# Designing a minibinder against a Bacillota YncE family protein

Target, a YncE family protein: MININQFAFVANQGTEDVPSHSLTKIDLKSKQVVATIETGKGSHGVVTSPDSKFIYITNMFEDTVTVIDNSQNKVLKTIKVGKTPNGISIMP

Starting binder, 87 residues: MSEEERREEEYRLTIFIPLESEDRSKYLTIDMIVRGNDVKVDVYSRDYYSSEIIYRFYYRDDDPLSERIIKIIDKVLDLLEKYGLID

The site centres on a target strand running from F7 to G14. The binder's first strand pairs with it through backbone hydrogen bonds and continues along the target's N-terminal loop. The binder's second helix lies across target I4, V10, I26 and K31.

All structures and binding effects here are computed predictions, with no experimental measurement behind them. Each round applies swaps to the running best, initially the starting binder. Residues belong to the binder unless marked as the target's.

## Round 1

Q: What do E10A, Y11A and I70L do together?

A: They are predicted to be very damaging. On the first strand, Y11 rests against target G14 and T15 and hydrogen-bonds to target S20, whereas alanine hardly reaches that patch. In the second helix, L70 keeps target I26 but loses target K31. Loop position 10 stays marginal, so lost packing at 11 and 70 is the likelier cause.

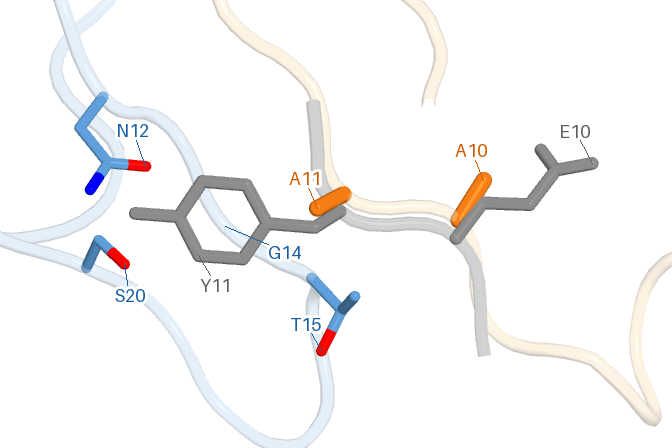
Y11A and E10A near target G14, T15 and S20, with old side chains gray, new ones orange and target residues blue. Dashes in these pictures mark polar contacts in a single prediction; the text counts only contacts that most of the models share.

## Round 2

Q: How does the binder fare with E8R, L13N and D87N?

A: It scores far below the running best. N13 trades hydrophobic contact with target V10 for a hydrogen bond to target N12, while Y11 and I70 lose contacts too. This apparently outweighs removing the like charge near target D17 and bringing N87 against target M1 and N3.

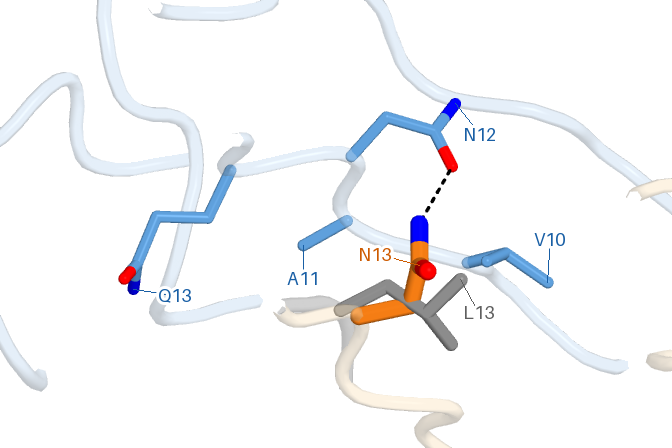
L13N beside target V10 and N12.

## Round 3

Q: What follows from Y11H, F16Y and I17V, all on the first strand?

A: Heavy damage is predicted. H11 makes no lasting contact, and the shorter V17 only grazes target A8. Y16 keeps its backbone bond to target F9, but its ring leaves that residue and it hydrogen-bonds to the backbone of target H44. Any of these changes could contribute.

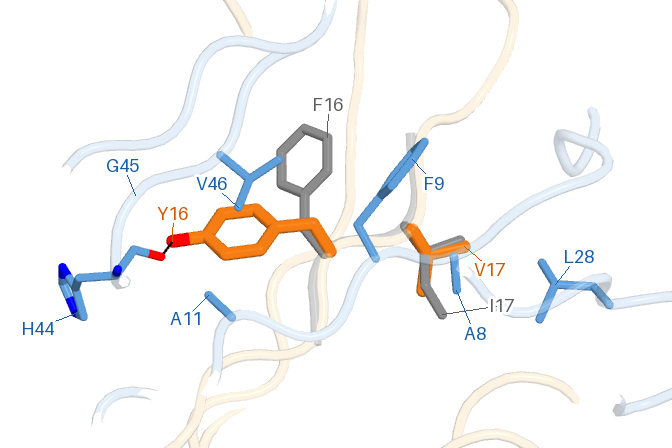
F16Y and I17V among target A8, F9, H44 and V46.

## Round 4

Q: Where do E8D, Y11R and I70V leave the design?

A: It scores far below the running best. D8 no longer sits by target D17, but R11 only skims the patch that tyrosine covers, and V70 loses target I26. A flexible charged chain seems a poor substitute for the ring, though the smaller valine may share the blame.

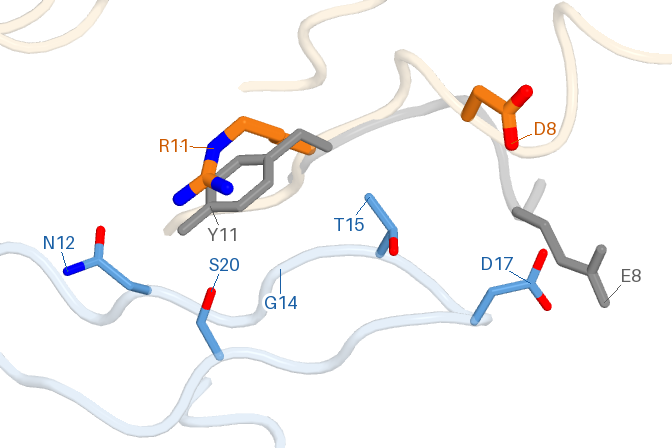
Y11R and E8D near target G14, T15, D17 and S20.

## Round 5

Q: What is the effect of Y11E, F16D and K26L?

A: The set is predicted to be severely damaging. E11 lets go of the target, and R12 loses its backbone bond to target G14. D16 stays paired with target F9 and bonds to the backbone of target V46, but puts a charge in a hydrophobic patch. New contacts, including L26 with target I2, evidently do not compensate.

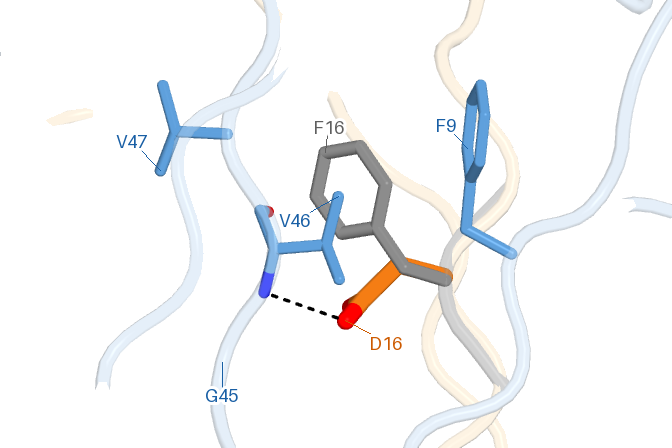
F16D beside target F9, V46 and V47.

## Round 6

Q: How do R12H, R24A and L77Y compare with the running best?

A: They score far below it. H12 preserves arginine's contacts with target Q13 and G14, and loop residue A24 gives up only a faint touch on target P50. In the second helix, Y77 meets target L28 instead of target I4. That is the most visible change, but it may not explain so large a drop.

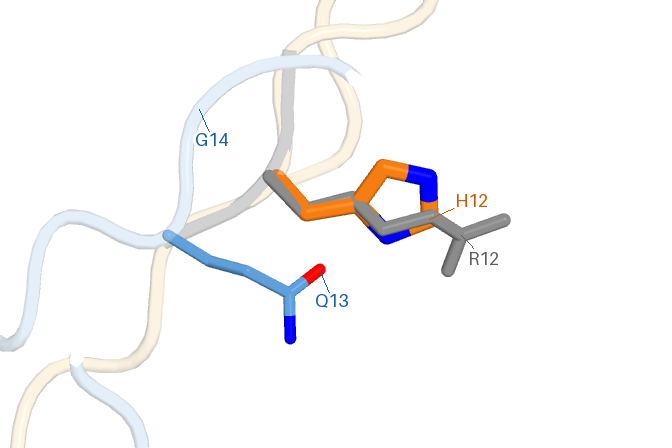
R12H beside target Q13 and G14.

## Round 7

Q: What happens with L13M, R24I and L77W?

A: The prediction is strongly damaging. Yet M13 still meets target V10, W77 keeps target I4 and adds target L28, and I24 loses only a glancing contact. The contacts do not explain this result.

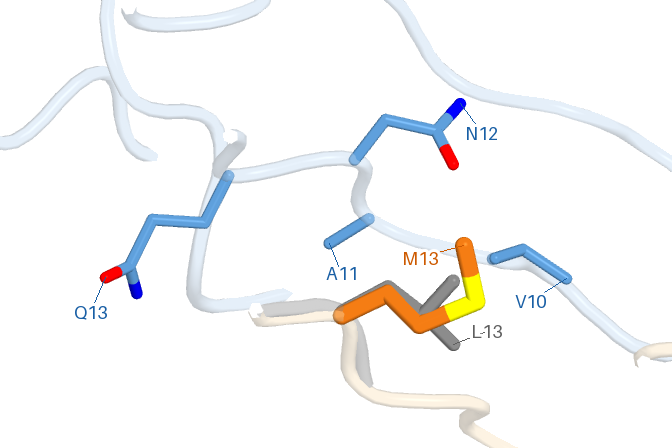
L13M near target V10 through Q13.

## Round 8

Q: What comes of E20Y, R24K and L77Y?

A: The variant scores below the running best. E20 pairs its backbone with target N3, while Y20 loses that bond and leans on target N5. K24 has no lasting contact. Y77 reaches both I4 and L28 of the target, so fraying at the strand's end is a plausible cost.

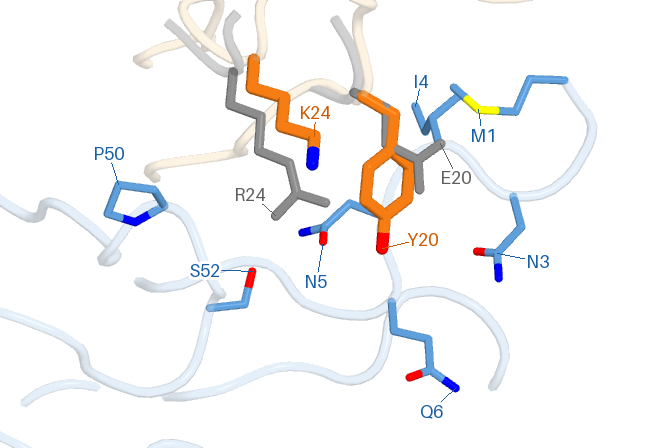
E20Y and R24K near target N3, N5 and P50.

## Round 9

Q: How does the design respond to E10F, R12A and I73G?

A: These swaps are predicted to be very damaging. F10 remains peripheral, and A12 loses the backbone bond to target G14. L13 and I69 both leave target V10, while V76 and L77 meet target I26. Glycine tends to destabilize helices, so G73 may be letting the second helix shift.

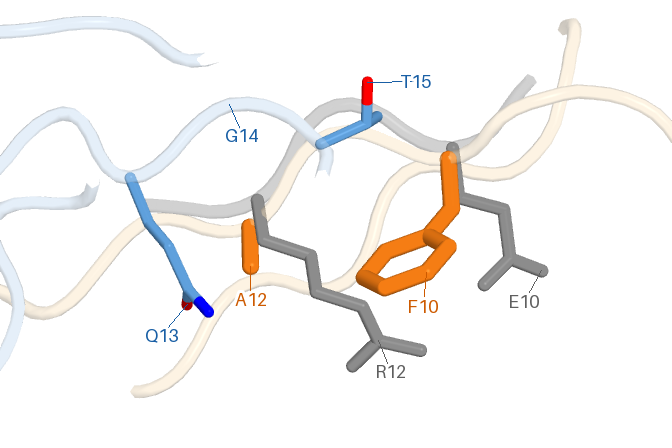
R12A and E10F beside target Q13, G14 and T15.

## Round 10

Q: What is predicted for E8R, Y11I and F16L?

A: The combination scores below the running best. R8 reaches target E16, and L16 adds target V47 while keeping target F9 and V46. I11, however, only brushes target G14 and T15, making the missing tyrosine the main suspect.

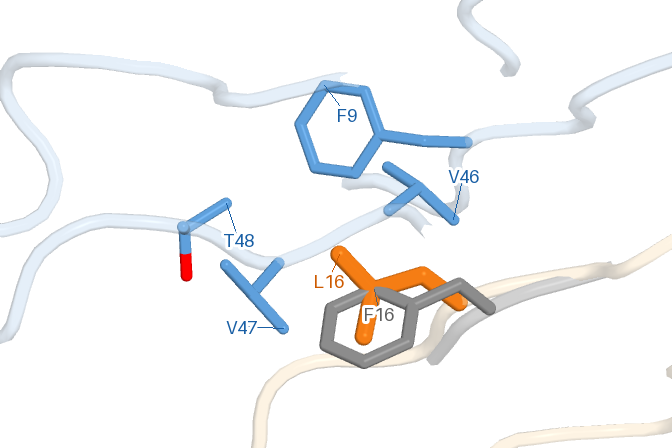
F16L among target F9, V46 and V47.

## Round 11

Q: What if F16L comes with E10A and I70F?

A: This set is predicted to be tolerated, scoring about level with the running best, which stays in place. L16 again adds target V47, and F70 retains target I26 and K31. Y11 loses its hydrogen bond to target S20, suggesting that its packing matters more than that bond.

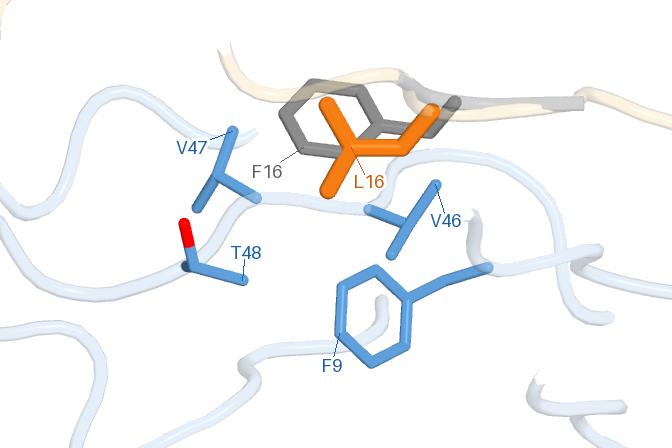
F16L with target F9, V46, V47 and T48.

## Round 12

Q: How do F16L, Y27F and D63G fare?

A: They are predicted to be advantageous, and all three enter the running best. L16 spans target F9, V46 and V47, and F27 on the second strand begins to touch target T48. The unchanged Y48 now meets target P50 and bonds to the backbone of target T48, while Y11 loses its bond to target S20. Loop position 63 makes no steady contact either way. Wider coverage around target V47 to P50 may explain the gain, but no swap is isolated.

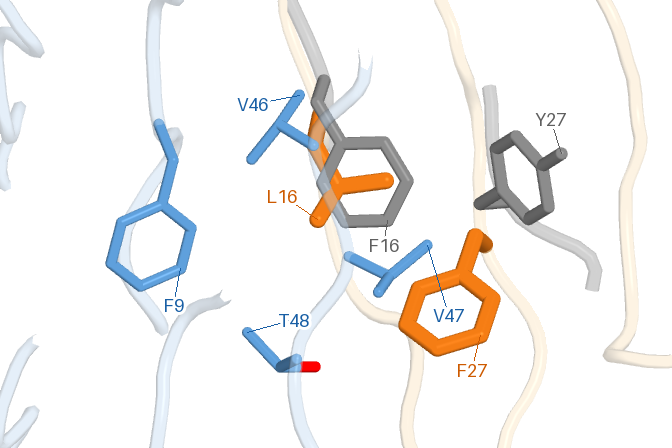
F16L and Y27F near target F9, V46, V47 and T48.

## Round 13

Q: What do R12Y, L19N and I70R do to this new running best?

A: The result scores far below it. Y12 loses the backbone bond to target G14, N19 keeps target I2 but loses target I4, and R70 leaves target K31. Asparagine probably suits the isoleucines poorly, and arginine may be repelled by the lysine.

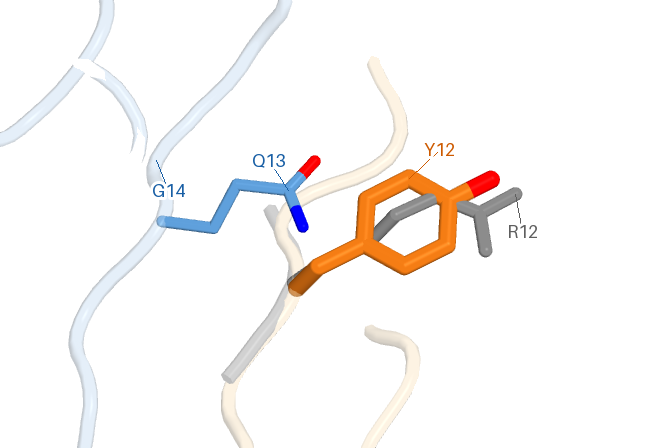
R12Y beside target Q13 and G14.

## Round 14

Q: What is the outcome of S25L, D31E and D87N?

A: The variant scores above the running best and replaces it, carrying all three swaps forward. At the binder's C-terminus, D87 only grazes target I2, whereas N87 hydrogen-bonds to its backbone. On the second strand, L25 lightly touches target T48 to P50, and E31 just reaches target H44. Securing the target's N-terminal loop is a plausible reason, although the swaps share the credit.

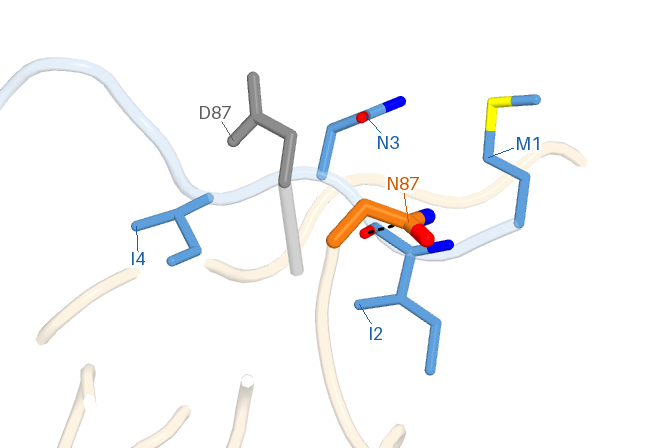
D87N beside target M1, I2, N3 and I4.

## Round 15

Q: What results from Y11A, I70L and L85I?

A: They are predicted to be damaging. A11 gives up most contact with target G14 and T15, R12 loses its bond to target G14, and L70 again drops target K31. Position 85 stays marginal. The echo of round 1 points to the shared swaps without separating them.

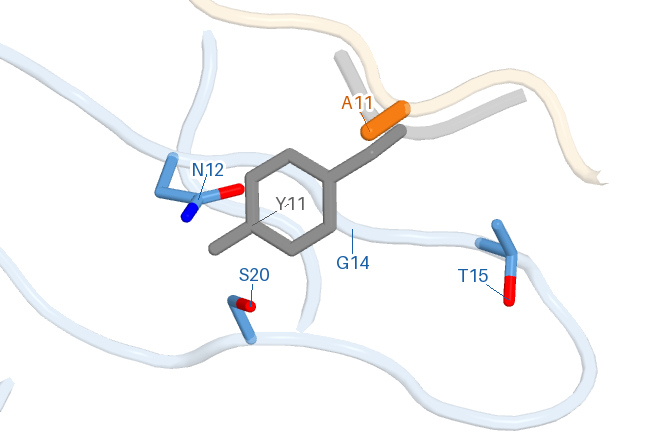
Y11A near target N12, G14, T15 and S20.

## Round 16

Q: How do E10K, I15A and I73D affect the design?

A: It scores far below the running best. The variant cannot be placed reliably on the target, so its contacts are unknown. In the running best, I15 lies against target V10 and I73 against target L28. Shrinking one and charging the other plausibly undermines the hydrophobic centre of the interface.

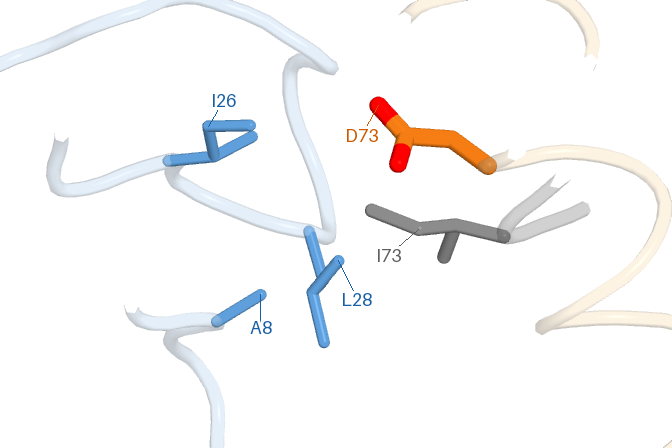
I73D, laid onto the earlier design's pose, near target A8, I26 and L28.

## Round 17

Q: Where do Y11A, L13S and S66E place the binder?

A: Far below the running best, with heavy damage predicted. A11 keeps target G14 but loses target T15, and R12 again loses its bond to target G14. Like N13 earlier, S13 exchanges target V10 for a hydrogen bond to target N12. A new contact between helix residue E66 and target V33 apparently cannot repay these losses.

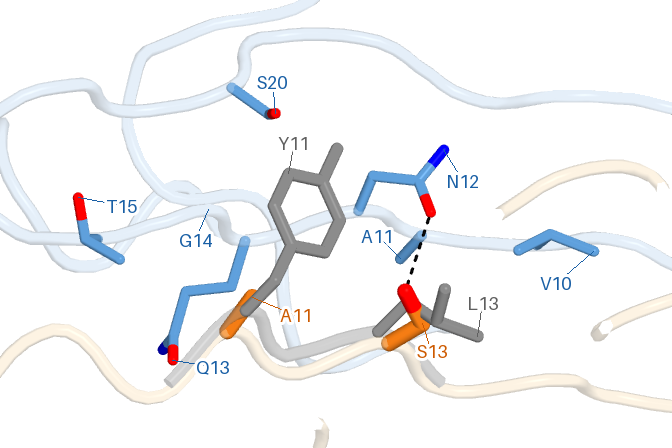
L13S and Y11A near target V10, N12, G14 and T15.

## The overall best design

The best design comes from round 14. It carries F16L, S25L, Y27F, D31E, D63G and D87N, scores far above the start, and has a confidently predicted interface.

Final binder: MSEEERREEEYRLTILIPLESEDRLKFLTIEMIVRGNDVKVDVYSRDYYSSEIIYRFYYRDDGPLSERIIKIIDKVLDLLEKYGLIN

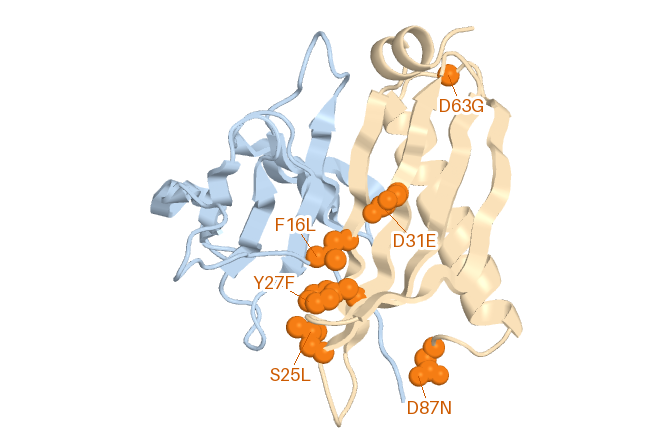
The final complex, with the target pale blue, the binder pale orange and side chains that differ from the start as orange spheres.

## What this target wants

The predictions favor a binder strand whose backbone pairs with the target at positions 12, 14, 16, 18 and 20, supported by nonpolar packing. That means tyrosine at 11 over target G14 and T15, leucine at 13 and isoleucine at 15 against target V10, I17 by target A8, and L19 by target I2 and I4. Leucine or phenylalanine fits at 16, with leucine also reaching target V47.

On the second helix, they favor hydrophobic side chains: one at 70 spanning target I26 and K31, I73 against target L28, and L77 against target I4. D74 adds a salt bridge to target K31. At the edges, the favored design sets F27 and Y48 against target V47 to P50 and bonds N87 to the backbone of target I2.

The predictions disfavor sets that replace Y11, R12 or E20, put polar side chains at 13, 16, 19, 70 or 73, shrink 15, 17 or 73, or place a bulky aromatic at 77. Because the swaps always come in groups, each preference is an inference. The recurring pattern is that a new hydrogen bond does not appear to repay lost hydrophobic packing along the paired strand.